Scientist: The target is a DUF4054 domain-containing protein from Lactobacillus.
Target sequence: MDDLQDMLNAVKQLSPDLTSKLSDDALNGLLTNAYQIAMADGFPKLAKNNDGETIKARDMATQYLALHLITINKAMGDGGANVTSEQVSVLKRTYADVSKLNLFQRSPWGQLYLWLYNLYGNGSITRYGLVQH
Starting nanobody, numbered straight through from its first residue: QVQLQESGGGLVQAGGSLRLSCAASAAVSDLIFVGWYRQAPGKERAAAAAAFVGGITLAADSVKGRFTISRDNAKNTVYLQMNSLKPEDTAVYYCAAFYRSDPSQMYWGQGTQVTVSS

The predicted pose of the binder on its target:
């Protein structure tokens, strides 16, 4: 992860509504866990887009996954989106227990993560054999 | 509620070009993501090309270098320029959009048919 503070600022800019309900410590924990998940999903730090521009593929995926996990936790939990470090651990376990395709389809942020996963992550390895978008 | 409507599909010979349009009822300047997906007969819908907030554009390997996504904010329209078309590109093409103002859902159009003859 290039800079956790830059990542924190990016997710706050992408979705102020989702992130305003969490402390910086909770967001940092969530971003750290999402980064580890993105690495396990095969995302490189850098990739080339269709125009040949270098993009930070792992960082983009991390941001979208973090926002997805906040979204599905809010939908499951109810009125509070107060995420503590303990709740970050629960979100990570929830991710591990649900099939990736089903999990990603539960919010628009997850659908963006799946898009990147199929281009730059482990999904790109199987793009000719089995497409499950 | 945002409504998306694709147009510009049709029959074209291999090697030819088409430009698809996706007219949106809400400002395209508010988009986090707009993507083009396609579904060939008997196959699942697959991602083709997309534009993300920040000016980043991505495309599937099968269309890389041939398809280009763009937009016209004044017309609230997103375009997919498809060049060097192949019979394998034959499919129904759908646009999908994700708006900052409505982060709970992805909006989808009804689709437009593209048929590429050899």
């Amino acid at each position: 992860m290039d800079d956790l503070q830059d990542m924190l600022n990016a997710v706050k800019q992408l979705s102020p509504d989702l992130t305003s309900k969490l402390s910086d410590d909770a967001l940092n924990g969530l971003l750290t866990n999402a980064y580890q998940i993105a690495m396990a999903d095969g995302f490189p730090k850098l990739a080339k887009n269709n125009d040949g521009e270098t993009i930070k593929a792992r960082d983009m995926a991390t941001q979208y996954l973090a926002l997805h996990l906040i979204t599905i936790n809010k939908a499951m939990g109810d009125g509070g989106a107060n995420v503590t470090s303990e709740q970050v651990s629960v979100l990570k376990r929830t991710y591990a227990d649900v099939s990736k395709l089903n999990l990603f389809q539960r919010s628009p942020w997850g659908q963006l993560y799946l898009w990147l996963y199929n281009l730059y992550g482990n999904g790109s390895i199987t793009r000719y054999g089995l497409v499950q978008h | 509620q945002v409504q998306l409507q694709e147009s510009g599909g049709g029959l074209v010979q291999a090697g030819g070009s088409l430009r698809l349009s996706c007219a949106a009822s809400a400002a395209v300047s508010d988009l986090i993501f707009v993507g083009w997906y396609r579904q060939a007969p008997g196959k699942e819908r697959a991602a083709a090309a997309a534009a993300f907030v920040g000016g980043i554009t991505l495309a599937a390997d099968s269309v890389k270098g041939r398809f280009t996504i763009s937009r016209d904010n004044a017309k609230n329209t997103v375009y997919l320029q498809m060049n060097s078309l192949k019979p394998e590109d034959t499919a129904v093409y759908y646009c999908a959009a994700f708006y900052r103002s409505d982060p709970s859902q992805m909006y989808w159009g009804q689709g437009t048919q593209v048929t590429v003859s050899s």
Every structure and every verdict on binding here is computed; none has been measured. Take F33D/F52Y first, one replacement in CDR1 and one in CDR2. What happens to predicted binding?

Colleague: Decline, and the predicted drop is large. In the starting design, binder F33 packs against the target's L112 and W115, while F52 reaches the target's Y64, L112 and W115. With both replaced, the model can't place the binder with any confidence. A charged D33 among those greasy side chains is probably costly, but the pair can't be separated. The starting design remains the working design.

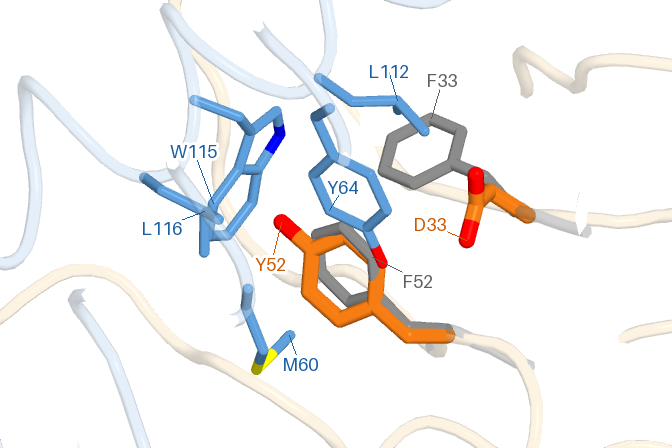
F33D and F52Y laid onto the earlier design's pose, with old side chains gray, new ones orange, and target residues M60, Y64, L112, W115 and L116 blue. Throughout, dashed lines are the polar contacts of just the one model drawn; the text counts only contacts that most of the models share.

Scientist: Next is T57E/M106Y, in CDR2 and CDR3. Does it damage the interface?

Colleague: Yes, predicted binding suffers badly. T57 only grazes the target's N49, N50 and D51, whereas M106 packs on the target's P108 and Q111. The mutant gives no trustworthy pose, so there are no new contacts to compare. One plausible problem is E57, which brings a negative charge close to the target's acidic D51. M106Y could equally be at fault. Neither replacement is kept.

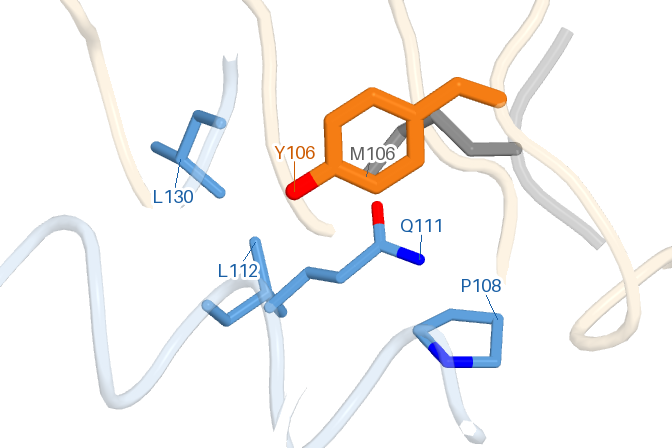
M106Y beside target residues P108, Q111, L112 and L130.

Scientist: Now V53P/T57A/S104E, the first two in CDR2 and the third in CDR3. Is this mutant an improvement over the working design?

Colleague: Yes, it's predicted to be better. V53 had only brushed the target's L14; P53 packs on L14 and Y64. A57 forms a backbone-to-backbone hydrogen bond with the target's N50, and the unchanged F52 adds packing on L116. E104 stays as loosely placed near P108 as S104 was. The binder's D61 loses its salt bridge with the target's R127, so the extra nonpolar packing may outweigh that loss. All three replacements carry forward together, without separate credit.

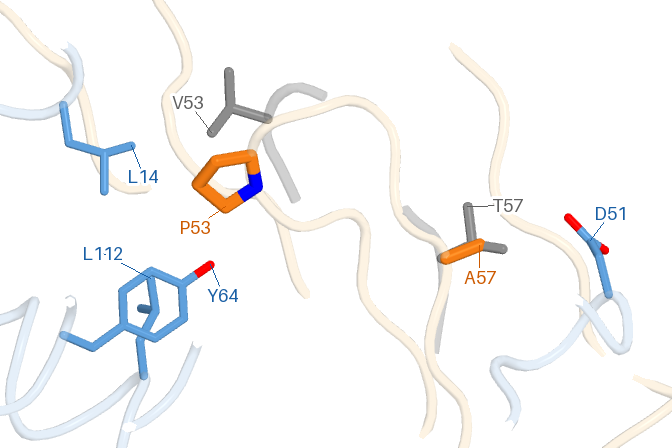
V53P and T57A near target residues L14, D51, Y64 and L112.

Scientist: On that new working design, try I32L/Q105R, in CDR1 and CDR3. Does it represent an improvement in binding?

Colleague: Yes, an improvement by prediction. The contacts say little about why. L32 packs on the target's W109 just as I32 did, and R105 lies loosely by P108, as Q105 did. The one listed gain is at P53, which now also packs on the target's L112. Leucine and isoleucine are equally greasy but differently branched, so a subtle difference in fit is possible. Both replacements join the working design.

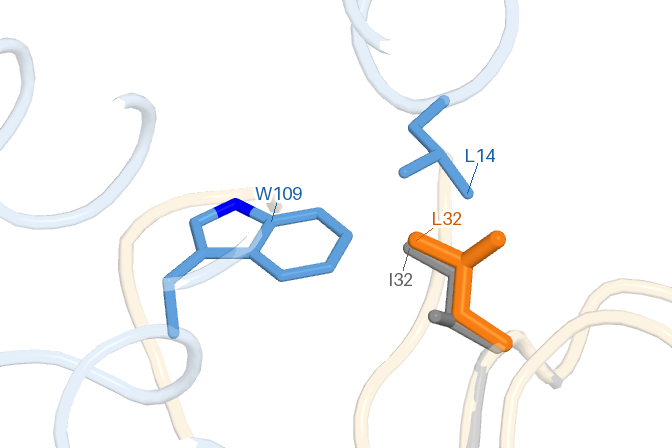
I32L beside target residues L14 and W109.

Scientist: True or false: L58F/A59R/R100V would boost the binder's affinity. The first two are at the end of CDR2, the third is in CDR3.

Colleague: False; predicted affinity goes down, by a lot. L58 packs on the target's N49, W115, L119 and Y120, but F58 keeps only W115 and L119. R59 does gain a salt bridge with the target's D51 and a backbone hydrogen bond to N50. At 100, however, arginine's side chain had bonded to the backbone of the target's Q13 and L14, and V100 merely sits near D17. Valine has no polar group to replace that bond, which may contribute. The whole pose also shifts, and Y37 loses its hydrogen bond to W115. The working design is unchanged.

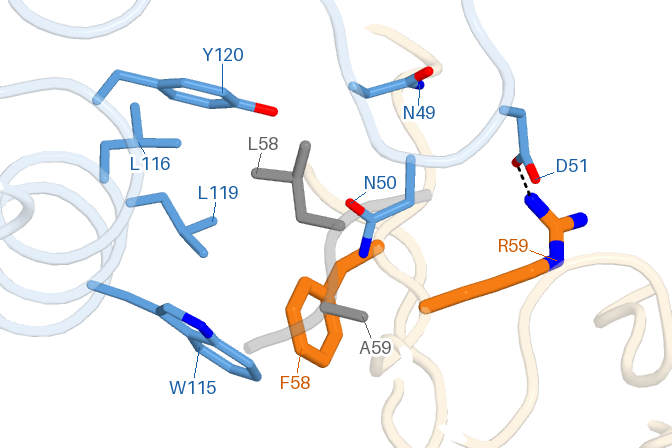
L58F and A59R near target residues N49, N50, D51, W115, L116, L119 and Y120.

Scientist: F33W/A50I next, in CDR1 and CDR2. A verdict on the binding consequence?

Colleague: Decline, a large one in the predictions. In the working design, F33 packs on the target's L112 and W115, and the small A50 lies against W115 too. The mutant has no reliable pose. Both new side chains are bigger than the ones they replace, so crowding around W115 is a reasonable guess, though the model doesn't show it directly. Neither is carried on.

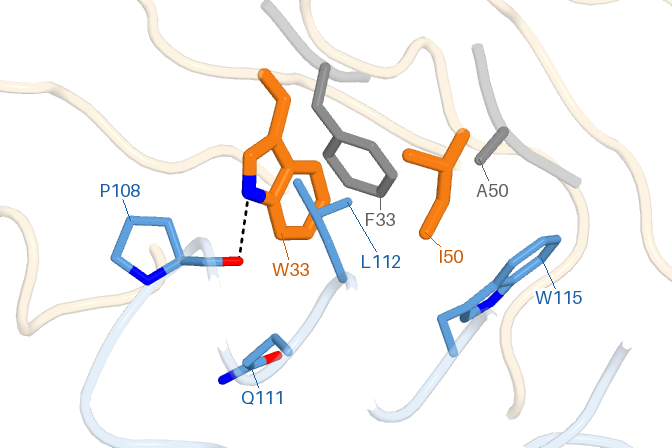
F33W and A50I near target residues P108, Q111, L112 and W115.

Scientist: Would A50M/R105I damage the interface? That's CDR2 again, plus CDR3.

Colleague: Yes, the model expects much weaker binding. A50 packs on the target's W115, while R105 makes only light contact with P108. Once more the prediction settles on no pose. Methionine is much longer than alanine, so it may not fit against W115, but R105I changed at the same time and can't be cleared. The working design keeps A50 and R105.

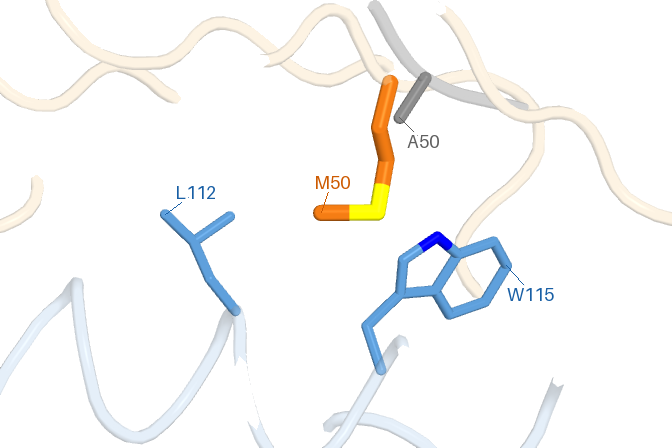
A50M beside target residues L112 and W115.

Scientist: Is F52T/A57S, both in CDR2, better than the working design?

Colleague: No, it's a long step backward by prediction. F52 had packed on the target's Y64, L112, W115 and L116; T52 has only loose contact with M60, Y64 and L112. S57 does hydrogen-bond to the target's N50, in place of A57's backbone pairing with it. Nearby, the binder's Y37 stops packing on W115. Threonine is smaller than phenylalanine and has no ring, which probably explains the thinner contact at 52. The mutant is dropped.

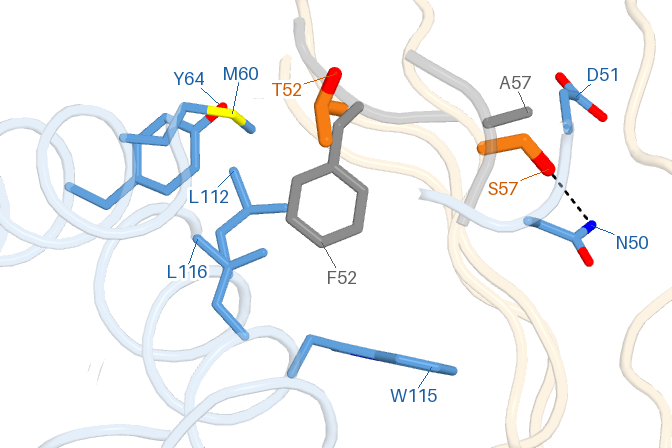
F52T and A57S near target residues N50, D51, M60, Y64, L112, W115 and L116.

Scientist: Does L58N/A59P/P103T improve binding? Two replacements are in CDR2 and one is in CDR3.

Colleague: No, a regression, and a large one as computed. L58 packs on the target's N49, W115, L119 and Y120, and A59 on N50. P103 has only light contact with S15, P108 and W109. The mutant's pose can't be trusted, so what replaces those contacts is unknown. Polar N58 is probably a poor substitute for leucine beside W115 and L119. With three changes at once, that stays a suspicion, and the working design stands.

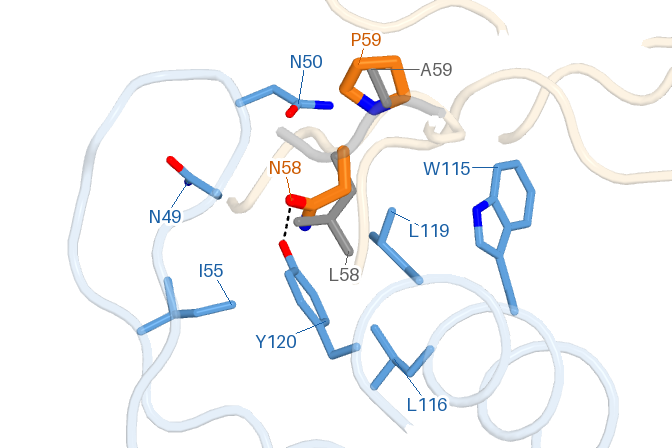
L58N and A59P near target residues N49, N50, I55, W115, L116, L119 and Y120.

Scientist: True or false: R100L/R105W, both in CDR3, would raise affinity.

Colleague: False; affinity is predicted to fall sharply. The R100 side chain hydrogen-bonds to the backbone of the target's Q13 and L14, while L100 only skims L14, S15 and P16. W105 touches P108 as lightly as R105 did. The binder's F33 also loses its packing on W115. Leucine can't make arginine's hydrogen bonds, so that loss may matter, but R105W isn't ruled out. Both arginines stay.

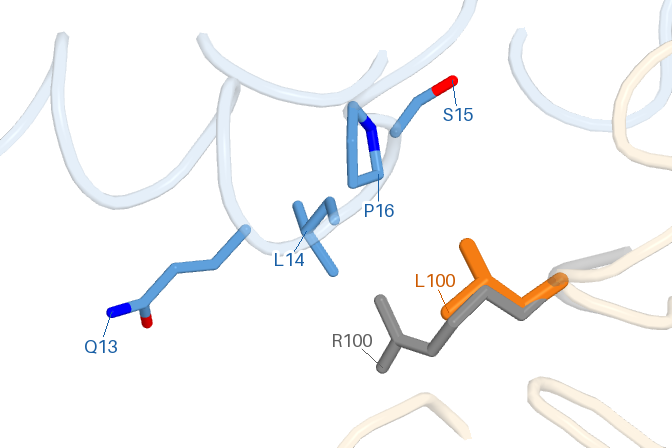
R100L beside target residues Q13, L14, S15 and P16.

Scientist: L32I/P103L, then, in CDR1 and CDR3. Describe the effect.

Colleague: Decline: predicted binding is worse, though not by the wide margin seen for R100L/R105W. The contacts don't account for it. I32 still packs on the target's W109, and L103 stays loosely near S15, P108 and W109, just as P103 did. Position 32 is back to its starting residue here, but P103L came along with it, so the drop can't be assigned to either. L32 and P103 remain.

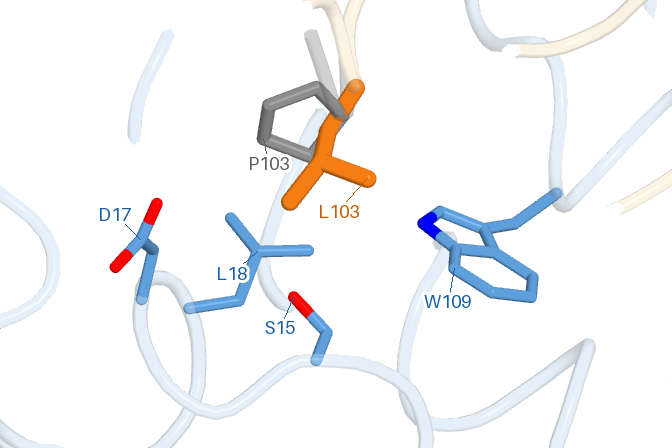
P103L near target residues S15, D17, L18 and W109.

Scientist: Does F33Y/P53A, in CDR1 and CDR2, harm the interface?

Colleague: Yes, predicted binding suffers heavily. F33 had packed on the target's L112 and W115. Y33 packs on Q111 instead and hydrogen-bonds to W115. P53 had covered L14, Y64 and L112, whereas A53 holds no steady contact with the target. Alanine is probably too small to fill that space. Elsewhere, the binder's Y37 loses its hydrogen bond to W115, and I56 its packing on M60. The two changes can't be ranked by blame, and neither goes forward.

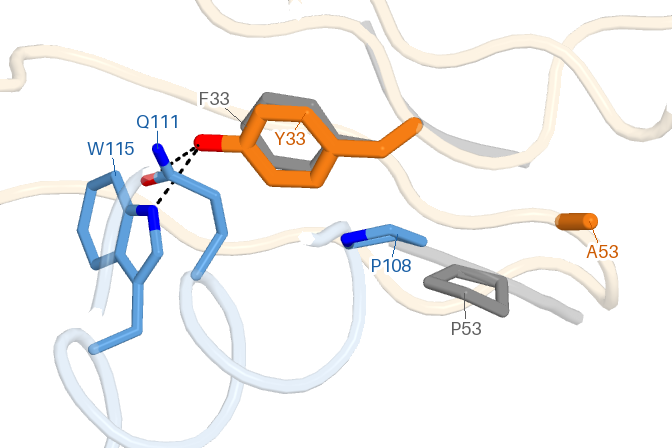
F33Y and P53A, with the old binder laid onto the new pose, near target residues P108, Q111 and W115.

Scientist: How about L32K/A59Y/R100L, which spans CDR1, CDR2 and CDR3? Is it an improvement over the working design?

Colleague: No, the predictions put it far behind. L32 packs on the target's W109, but K32 leaves that contact and only grazes Q13 and L14. Y59 keeps A59's packing on N50. L100 packs on S15 but gives up arginine's hydrogen bond to the backbone of Q13 and L14. A charged lysine is likely a poor match for leucine's greasy role against W109. R100L could share the blame. The working design doesn't change.

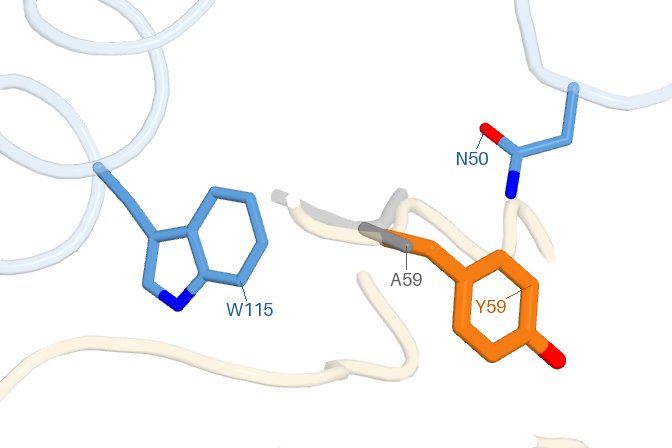
A59Y beside target residues N50 and W115.

Scientist: Does F33Y/L58D represent an improvement in binding? That's CDR1 and CDR2.

Colleague: No, a marked regression by prediction. Y33 keeps F33's packing on the target's L112 and W115. D58 still packs on N49 and L119, and it gains hydrogen bonds to the backbone of N50 and to Y120, but it loses L58's packing on W115. Y37 loses both its packing and its hydrogen bond there. A charged side chain probably suits this largely greasy spot badly, even with new hydrogen bonds. F33 and L58 are retained.

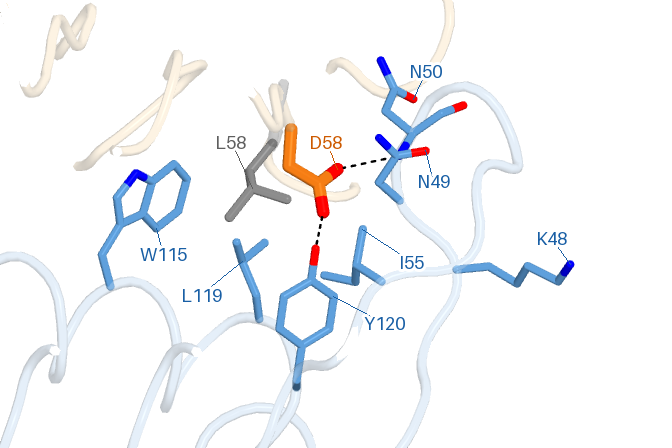
L58D near target residues K48, N49, N50, I55, W115, L119 and Y120.

Scientist: True or false: A50F/P53M/F98E, two in CDR2 and one in CDR3, would boost affinity.

Colleague: False; affinity is expected to drop steeply. A50 packs on the target's W115, P53 on L14, Y64 and L112, and F98 on P108, W109 and L112. The mutant has no dependable pose. E98 would put a charge where the working design has a greasy ring, a likely problem, but A50F and P53M are just as open to suspicion. None of the three is adopted.

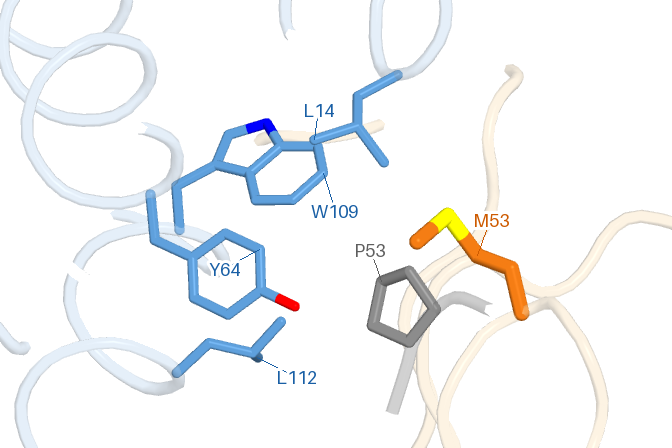
P53M laid onto the earlier design's pose, near target residues L14, Y64, W109 and L112.

Scientist: A59S/F98Y, in CDR2 and CDR3. One word?

Colleague: Decline, again a large one in the model. S59 trades A59's packing on the target's N50 for hydrogen bonds to it, one of them through the binder's backbone. F98 had packed on P108, W109 and L112, and Y98 holds only P108. L58 also stops packing on W115. Tyrosine's added hydroxyl may sit poorly in that greasy spot, though A59S changed too. The working design still has A59 and F98.

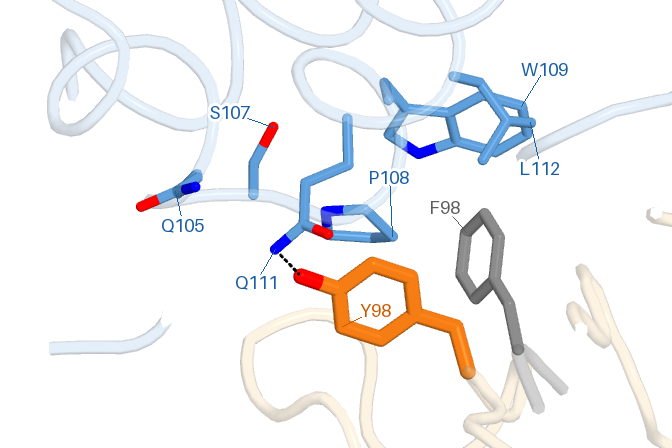
F98Y near target residues Q105, S107, P108, W109, Q111 and L112.

Scientist: Would A50L/A57R/L58I, all in CDR2, damage the interface?

Colleague: Yes, binding is predicted to suffer badly. A50 packs on the target's W115, A57 pairs backbone to backbone with N50, and L58 packs on N49, W115, L119 and Y120. No convincing pose comes out for the mutant. Leucine at 50 is bulkier than alanine and may crowd W115, but the other two replacements can't be excluded. The working design holds.

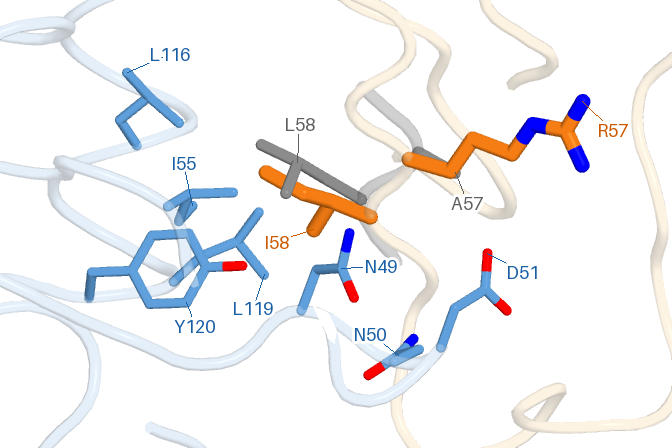
L58I and A57R near target residues N49, N50, D51, I55, L116, L119 and Y120.

Scientist: And F98L/P103T, both in CDR3: is it an improvement over the working design?

Colleague: Yes, it's predicted to bind better. L98 keeps F98's packing on the target's P108 and W109 but gives up L112. T103 packs on S15 and W109, hydrogen-bonds to S15, and makes a backbone hydrogen bond to W109, where P103 had only loose contact. The neighboring E104 now packs on L18. There are losses in CDR2: A57's backbone pairing with N50, L58's packing on W115 and A59's on N50. Threonine's hydroxyl, which proline lacks, may help at 103, but the two replacements were only improved as a pair. Both go into the working design.

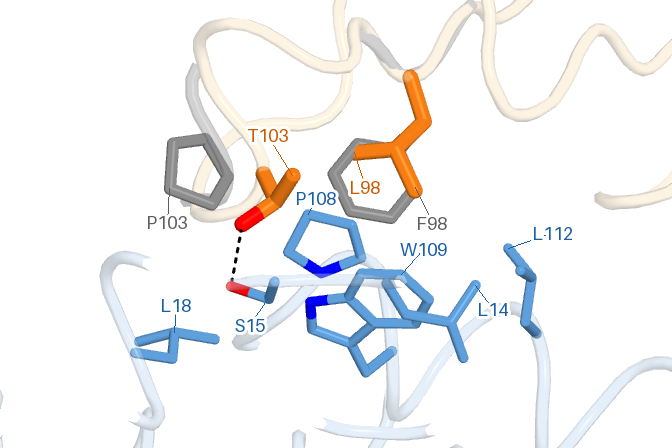
F98L and P103T near target residues L14, S15, L18, P108, W109 and L112.

Scientist: Which design ends up best overall?

Colleague: This last one. It's predicted to be far better than the starting design, with a confident modelled interface. It carries I32L, V53P, T57A, F98L, P103T, S104E and Q105R.
Final design: QVQLQESGGGLVQAGGSLRLSCAASAAVSDLLFVGWYRQAPGKERAAAAAAFPGGIALAADSVKGRFTISRDNAKNTVYLQMNSLKPEDTAVYYCAALYRSDTERMYWGQGTQVTVSS

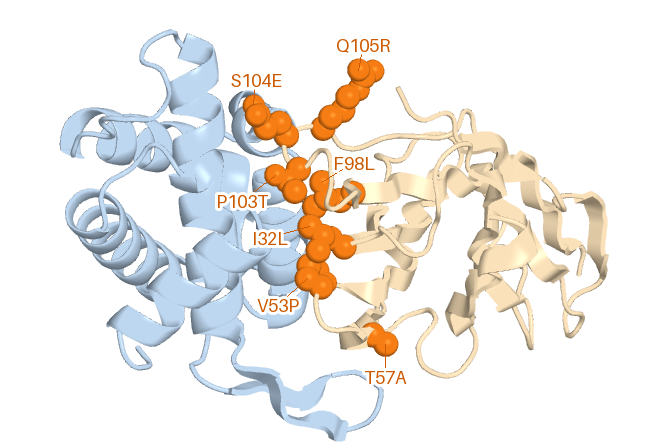
The whole final complex, target pale blue and binder pale orange, with the side chains that differ from the start as orange spheres.

Scientist: So what does this target want from a binder?

Colleague: Mostly greasy side chains around its W115, L112 and W109. The predictions favor F at 33 and 52, and L at 58. Every replacement tried at those three positions came out far worse, though always alongside other changes. Y37 and A47 also pack on W115 and were never varied.

Position 50 seems to need something small. I, M, F and L all failed there, each with partners, so bulk against W115 is best avoided. P is favored at 53, over L14, Y64 and L112, and L at 32, against W109, although both arrived in groups. At 98, L does well together with T103, while E and Y appeared only in losing mutants.

Polar groups seem to pay at the rim. T103 bonds to S15, and in the final model E104 forms a salt bridge with the target's K74. T103 also featured in the failed L58N/A59P/P103T, so its benefit may depend on its surroundings. Near N49, N50 and D51, small A57 is favored over E, S or R.

R100 is less certain. Mutants that lost it did badly, yet its hydrogen bond isn't among the final design's listed contacts, so keeping it is only the cautious choice. Above all, the predictions advise against placing charge in the greasy center: D33, D58, K32 and E98 all sat in mutants that fell far behind.